# Designing a minibinder against a sensor of ECF-type sigma factor

The target is a sensor of ECF-type sigma factor from Flavobacteriaceae.

Target sequence: MNSLKNLTVIIFLFITTAFYSQKKDWDKIKSLKVAYFTEQLELTTNEAEAFWPVYNAYEKERYLLRKNGLDKLKNKMKDADSYSENEASKLLEDYLDFEEEEEELDKKFYASISKKITAKKTLKLIRAEEDFRRKLIREYRKKHTNKK

Starting binder sequence: MNKREIMKIRVKFIKREVELAKDALEDVKENDDNDDDDKESIEQMEEIVDEMFEIIKQFEDSDDEEEQSELLAILLFLRDELFFKIAERVYSN

Here is the predicted structure of the unmutated complex.
């Protein structure tokens, strides 16, 4: 009665193989983000140990939730005029569930993190994410152009 | 500040980030040393940038708060995709 467990093992082996071919790049990106946020937030060792597992899980969950929500929204926008009332009602329910899920994910994350690193450092996290994106753009331009 | 005004501020920040990314892509695209992988990544990122600007235009033209909320959700996803690809090109081989 463990056919789901057997499937999970097969999927894990496949994911491990794909992850191995990409592992170097993602480890480097993660290391730089860790160094940047640890410095910008002035995380103590204890704070960093509590912060990173929660933040990494949140980032993954947020990405998947937004990806799934985009698929629902594209279907709604593309075919809205052709939907029956029942079909439109079900699509609307899915959309409202997505918005509720995203809001709850964010509330849960920020409530949890602020207890682990303080509210002040949690506010700094929001800014650090923006600053990191700008840093990525500058580094991309530097690495891939002849300009300094 | 109400929800709608907060969304407008968020979209303004996203718009500036995408404009900066577009400028960087234009500079990178002019590099004569780009290989096929570079050119493919530039094209993929340009597609995302173009879609983001279209969604931003729809957001700016909309008077419907629910529609604006949907468009912002799309923008947040596309921003995640764009910066994921940028990070790959900054920190990969």
């Amino acid at each position: 009665m463990n056919s789901l467990k057997n499937l999970t093992v097969i999927i894990f082996l496949f994911i491990t193989t794909a992850f191995y071919s990409q592992k170097k790049d993602w480890d480097k990106i993660k290391s730089l983000k860790v160094a940047y946020f640890t410095e910008q937030l002035e995380l103590t060792t204890n704070e960093a140990e509590a912060f990173w597992p929660v933040y990494n899980a949140y980032e993954k969950e947020r990405y998947l939730l937004r990806k799934n929500g985009l698929d629902k929204l594209k279907n709604k926008m593309k075919d809205a005029d052709s939907y029956s009332e029942n079909e439109a009602s079900k699509l609307l329910e899915d959309y409202l569930d997505f918005e509720e899920e995203e809001e709850e994910l964010d509330k849960k994350f920020y409530a949890s993190i602020s207890k682990k690193i303080t509210a002040k450092k949690t506010l700094k996290l929001i800014r650090a994410e923006e600053d990191f994106r700008r840093k990525l753009i500058r580094e991309y331009r530097k690495k891939h152009t002849n300009k300094k | 500040m109400n929800k709608r005004e907060i969304m407008k501020i968020r979209v303004k920040f996203i718009k500036r980030e995408v404009e900066l990314a577009k400028d960087a892509l234009e500079d990178v695209k002019e590099n004569d040393d780009n290989d096929d992988d570079d050119k493919e990544s530039i094209e993929q990122m340009e597609e995302i940038v173009d879609e983001m600007f279209e969604i931003i235009k729809q957001f700016e033209d909309s008077d419907d708060e629910e529609e604006q909320s949907e468009l912002l959700a799309i923008l947040l996803f596309l921003r995640d995709e764009l910066f994921f690809k940028i990070a790959e090109r900054v920190y990969s081989n």

All structures and binding effects described here are predicted by computation rather than measured in a laboratory.

1. In the starting binder, our first reference, S69 hydrogen-bonds to target E99, E81 hydrogen-bonds to target Y63, and I86 rests on target L136 and Y140. What do S69E, E81I and I86M in helix 3 do together? The variant ranks worse. The binder shifts and both hydrogen bonds disappear, with I81 lying against target I15 and F19, while M86 adds target I137. The lost polar contacts may be responsible, but no mutation is tested alone.

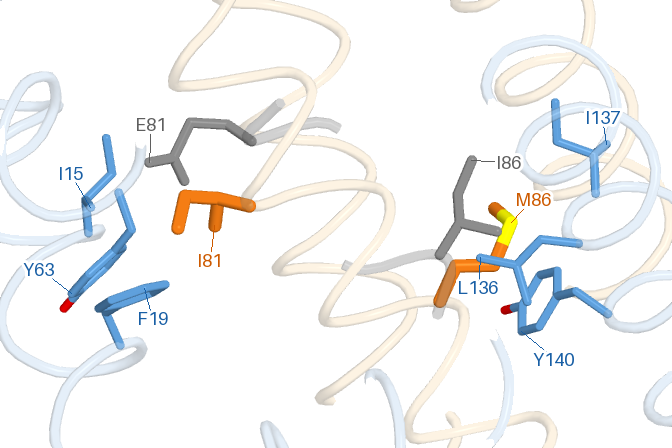
I86M and E81I near target I15, F19, Y63, L136, I137 and Y140, with old side chains gray, new ones orange and target residues blue. The close-ups each come from a single predicted structure, whose polar contacts are dashed; only those that persist from model to model count as bonds in the text.

2. Binder Y91, at the end of helix 3, lies against target L32 and L136. How does Y91M fare? It ranks better and becomes the reference. M91 keeps target L32 and trades L136 for K28. A flexible, nonpolar chain probably fits between a leucine and a lysine's hydrocarbon stem more easily than a rigid ring does.

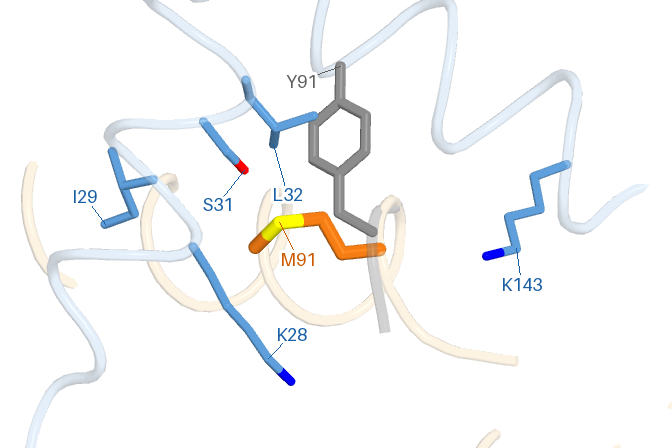
Y91M near target K28, I29, S31 and L32, with the old binder laid onto the new pose.

3. In helix 3, F77 contacts target R66, K67 and L70, D80 forms a salt bridge with target R66, and V90 touches target E139 and Y140. What follows from F77Y, D80M and V90I? Predicted affinity is higher, and all three are carried forward. Y77 and M80 both reach target Y63, as does binder F84, while I90 adds target L32 and L136. Broader nonpolar contact seems to outweigh the lost salt bridge, though the credit cannot be divided.

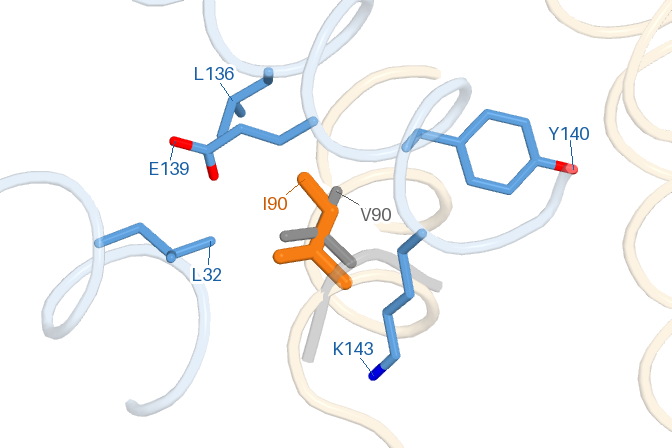
V90I among target L32, L136, E139, Y140 and K143.

4. Binder E70 in helix 3 pairs with the charge of target K76 and leans on target Y95. What does E70Y do? It comes out far behind in the prediction. The binder adopts a different pose, with Y70 against target L32. In this reference, the ring apparently cannot make up for the salt bridge it removes.

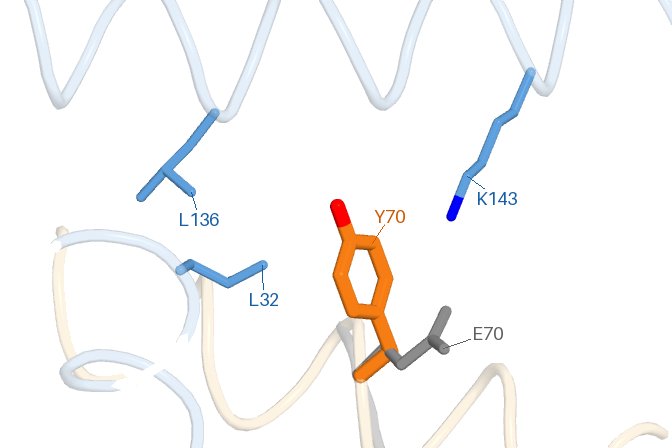
E70Y near target L32, L136 and K143, with the old binder laid onto the new pose.

5. Binder F84 in helix 3 sits among target K24, W26, I29 and Y63. How does F84K compare? It ranks far worse. The binder docks differently, placing K84 in a salt bridge with target D106 but near the like charge of target R62. A charged tip is probably a poor substitute for a ring in the original, largely aromatic and nonpolar site.

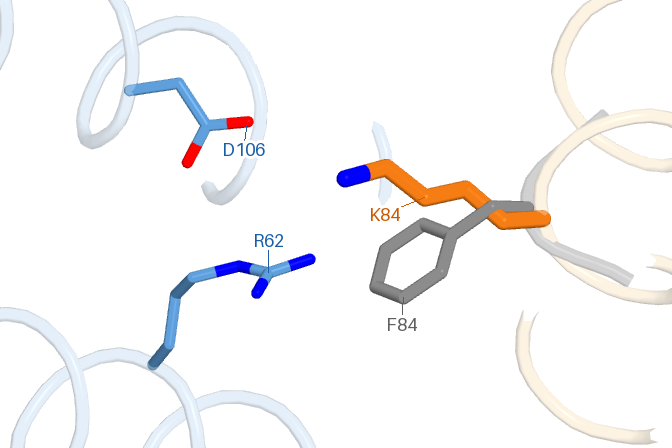
F84K near target R62 and D106, with the old binder laid onto the new pose.

6. Late in helix 3, binder R89 lies on target Y140 and has a backbone hydrogen bond with target H144. What is the effect of R89Q? It is expected to hurt greatly. The variant cannot be placed reliably on the target, so there are no trustworthy new contacts to explain the result.

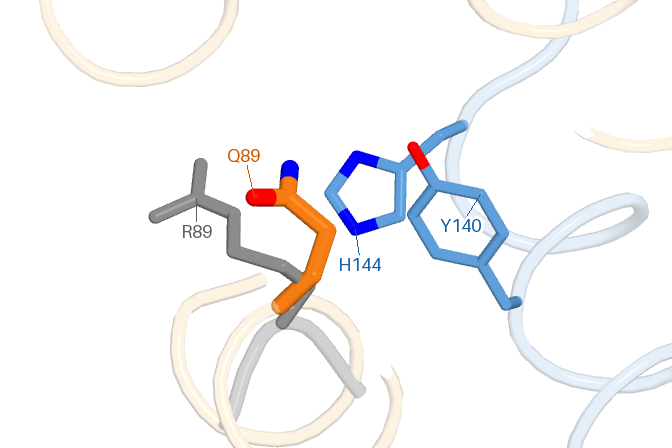
R89Q beside target Y140 and H144, with the variant laid onto the earlier design's pose.

7. Binder A73 in helix 3 only grazes target F98. What happens with the larger side chain of A73I? Predicted affinity is far lower. The binder sits differently, with I73 against target D25 and K28. Isoleucine branches close to the backbone and may be awkward to fit in the original position.

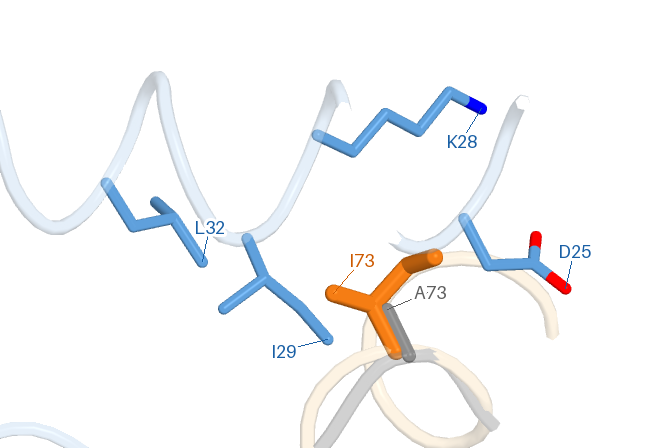
A73I near target D25, K28, I29 and L32, with the old binder laid onto the new pose.

8. Binder D23 in helix 1 has a backbone hydrogen bond with target R141, and I42 in helix 2 brushes target Y140. Binder E70 still meets target K76 and Y95, and A73 grazes target F98. What comes of combining D23E, I42H, E70Y and A73K? The variant comes out ahead in the prediction and becomes the reference. Y70 now nestles against target L70, L73 and Y95, while K73 runs along target F98 and E99 and forms a salt bridge with E102. Binder E23 and H42 make only marginal contact. Given step 4, the lysine may secure a pose in which the tyrosine fits, but this step does not isolate it.

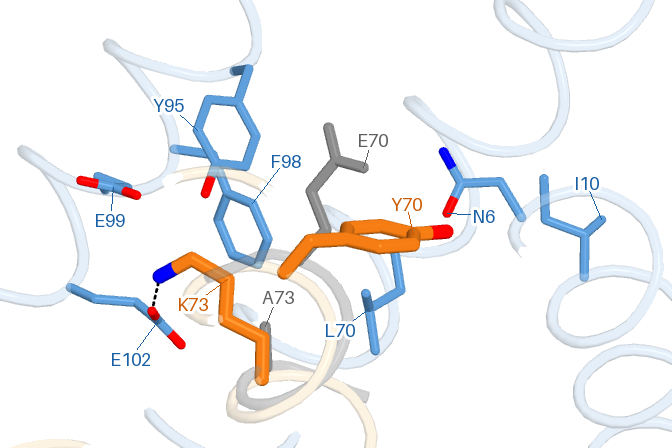
E70Y and A73K with target L70, Y95, F98, E99 and E102.

9. Binder F84 still sits among target K24, W26, I29 and Y63. How does F84K fare in the updated reference? It ranks worse. This time K84 stays at the site, touching target D25 and W26 and hydrogen-bonding to Y63. It loses target I29, however, and binder E81 loses a salt bridge with target K24. The new hydrogen bond seems too little to replace the ring's packing.

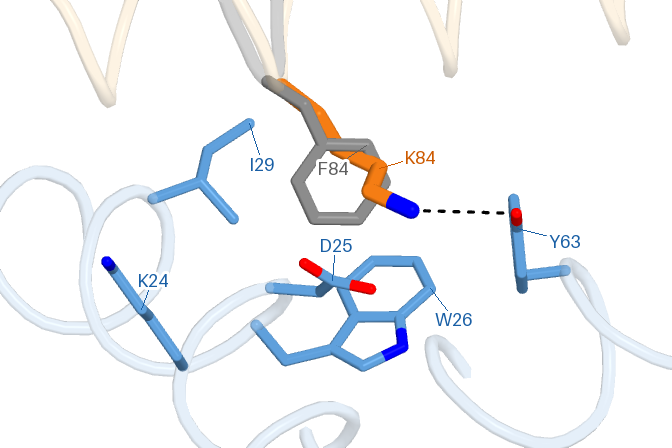
F84K among target K24, D25, W26, I29 and Y63.

10. Binder Q44 in helix 2 skims target Y20, and E81 touches that residue while bonding to target K24 and Y63. Binder F83 covers target R133, L136 and I137, and R89 engages target Y140 and H144. What do Q44E, E81L, F83M and R89Q do? Together they are expected to hurt. E44 and L81 hardly reach the target, M83 loses target L136, and Q89 stays on target Y140 and H144. The losses at binder positions 81 and 83 are plausible causes, though neither is isolated.

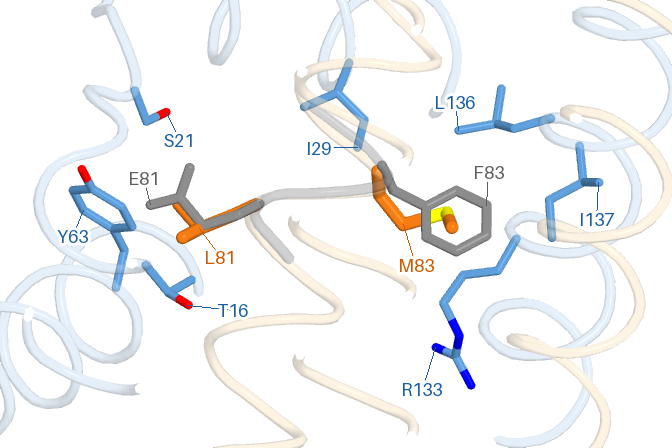
F83M and E81L with target S21, Y63, R133, L136 and I137.

11. In helix 3, binder E67 and K85 have no lasting target contact, E88 brushes target K28, and E81 bonds to target K24 and Y63. Where do E67D, E81R, K85E and E88I leave the design? It falls far behind in the prediction. D67 reaches target S3, I88 meets target D25 and E85 remains free, while R81 only grazes target T17 and F19. Reversing the charge beside target K24 is a likely contributor, consistent with the other setbacks involving E81.

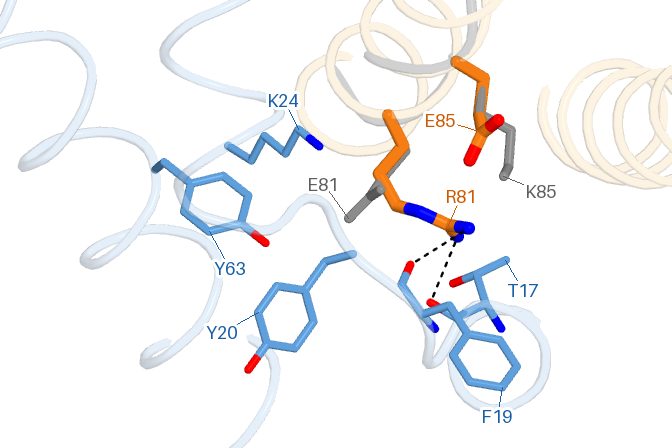
E81R and K85E with target T17, F19, Y20, K24 and Y63.

12. Binder E67 has no regular partner, K73 pairs with target E102, and M91 touches target K28, S31 and L32. Do E67N, K73R and M91L change the ranking? It is about the same, so the reference stays. N67 remains free, R73 forms salt bridges with target E99, E102 and E103, and L91 keeps target K28 and L32. These conservative swaps may simply do the same jobs, or small gains and losses may cancel.

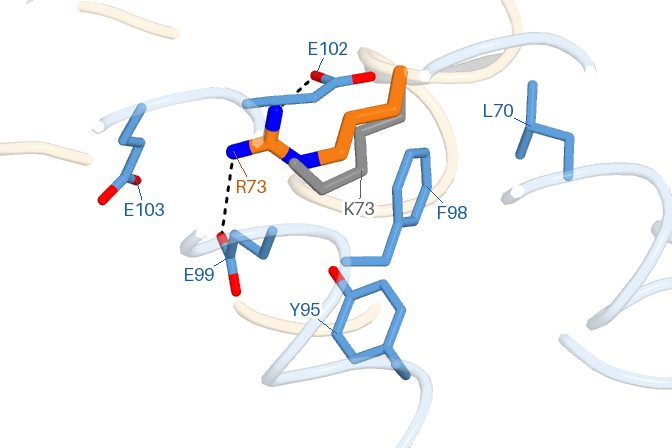
K73R beside target F98, E99, E102 and E103.

13. Binder M45 in helix 2 rests on target Y140. What does M45F do? Predicted affinity is essentially unchanged, and the mutation is not kept. F45 also rests on target Y140, while binder L25 loses contact with it, suggesting that the ring merely redistributes the packing.

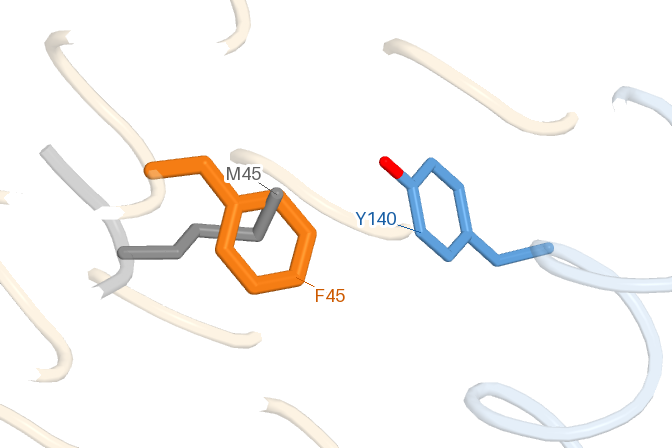
M45F beside target Y140.

14. Binder K3 in helix 1 forms a salt bridge with target E99, and Q58 in helix 2 has no stable partner. Binder F83 covers target R133, L136 and I137, while E88 skims target K28. How do K3Q, Q58L, F83N and E88D fare? The set ranks worse. Q3 gives up the salt bridge, L58 stays free, N83 loses target I137, and D88 sits near the like charge of target D25. Poorer charge pairing and reduced nonpolar contact could both contribute.

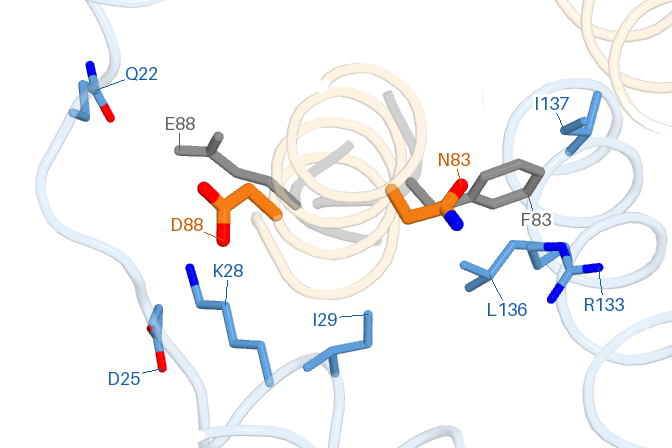
F83N and E88D with target D25, K28, R133, L136 and I137.

15. Binder I6 in helix 1 makes no persistent contact with the target. Does I6E matter? It comes out about level in the prediction and is not carried forward. E6 finds no partner either, which probably explains why the added charge has so little effect.

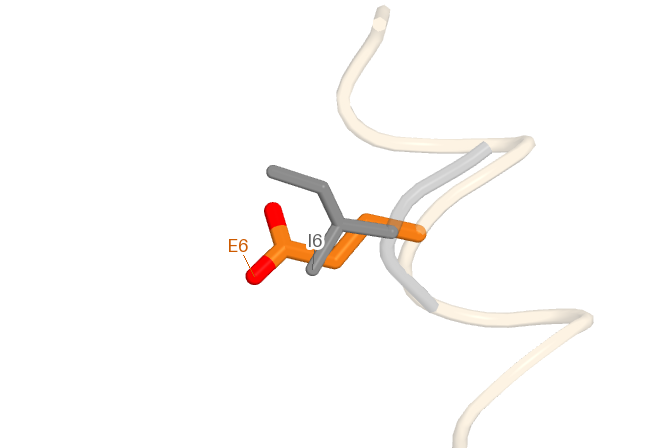
I6E, with no target residue close enough to be drawn.

16. Binder I90 touches target L32, L136, E139 and Y140 and has a backbone hydrogen bond with target K143. What is the effect of I90T? It ranks about the same, and isoleucine stays. T90 loses target L32 and Y140 but retains L136, E139 and the hydrogen bond. A smaller branched side chain appears sufficient here.

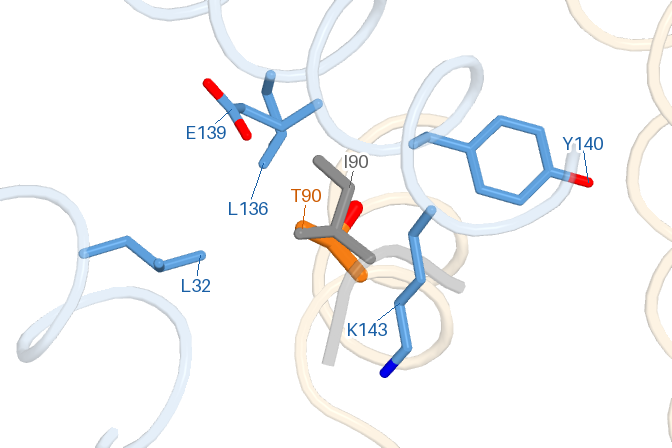
I90T among target L32, L136, E139, Y140 and K143.

17. Binder L20 in helix 1 lies on target R134 and I137, F84 fills the site around target W26 and I29, and R89 engages target Y140 and H144. What results from L20M, F84K and R89Q? Predicted affinity is lower. M20 keeps the same partners, and Q89 stays on target Y140. K84 hydrogen-bonds to target S21 and Y63 but loses I29, and binder E81 again parts from target K24. As step 9 suggests, F84K alone could account for the decline.

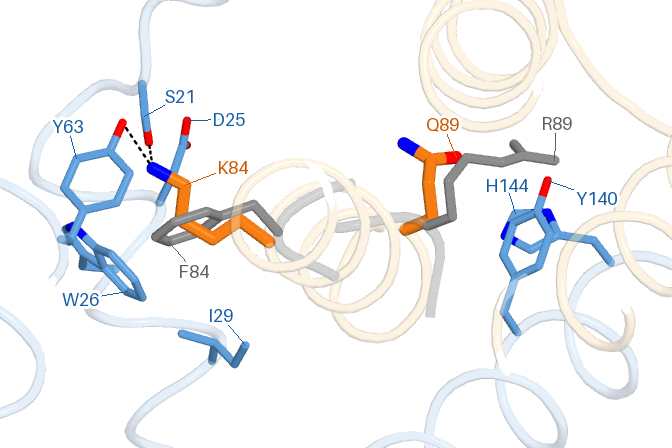
F84K and R89Q with target S21, W26, I29, Y63, Y140 and H144.

The best design is the reference from step 8, which ranks far better than the start. It carries D23E, I42H, E70Y, A73K, F77Y, D80M, V90I and Y91M.

Final binder sequence: MNKREIMKIRVKFIKREVELAKEALEDVKENDDNDDDDKESHEQMEEIVDEMFEIIKQFEDSDDEEEQSYLLKILLYLRMELFFKIAERIMSN

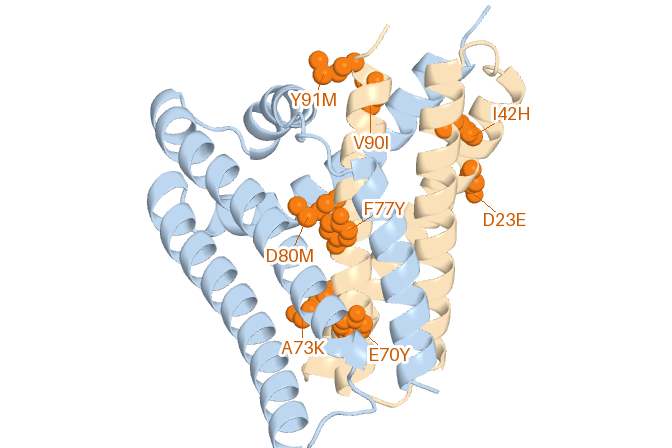
The final complex, with the target pale blue, the binder pale orange and side chains that differ from the start as orange spheres.

The predictions favor an interface carried mainly by binder helix 3, with helix 1 supporting it along the target stretch from R133 to T145. The clearest preferences come from single mutations: phenylalanine over lysine at binder position 84, against target W26, I29 and Y63, and methionine over tyrosine at 91, against target K28 and L32. Arginine is favored over glutamine at 89, beside target Y140 and H144, although the contacts do not clearly say why.

Combined mutations give less certain guidance. They favor glutamate at binder position 81 for target K24 and Y63, phenylalanine at 83 for target L136 and I137, and tyrosine at 77 with methionine at 80 around target Y63. They also favor a long, positive side chain at 73, facing the acidic patch around target E102. Tyrosine at 70 is favored only in the combination that includes binder K73.

Binder positions 6, 45 and 90 tolerate the substitutions tried, with no predicted gain. The predictions argue against introducing E70Y alone, putting isoleucine at 73, removing the rings at 83 and 84, or replacing the glutamate at 81 with a nonpolar or positive side chain.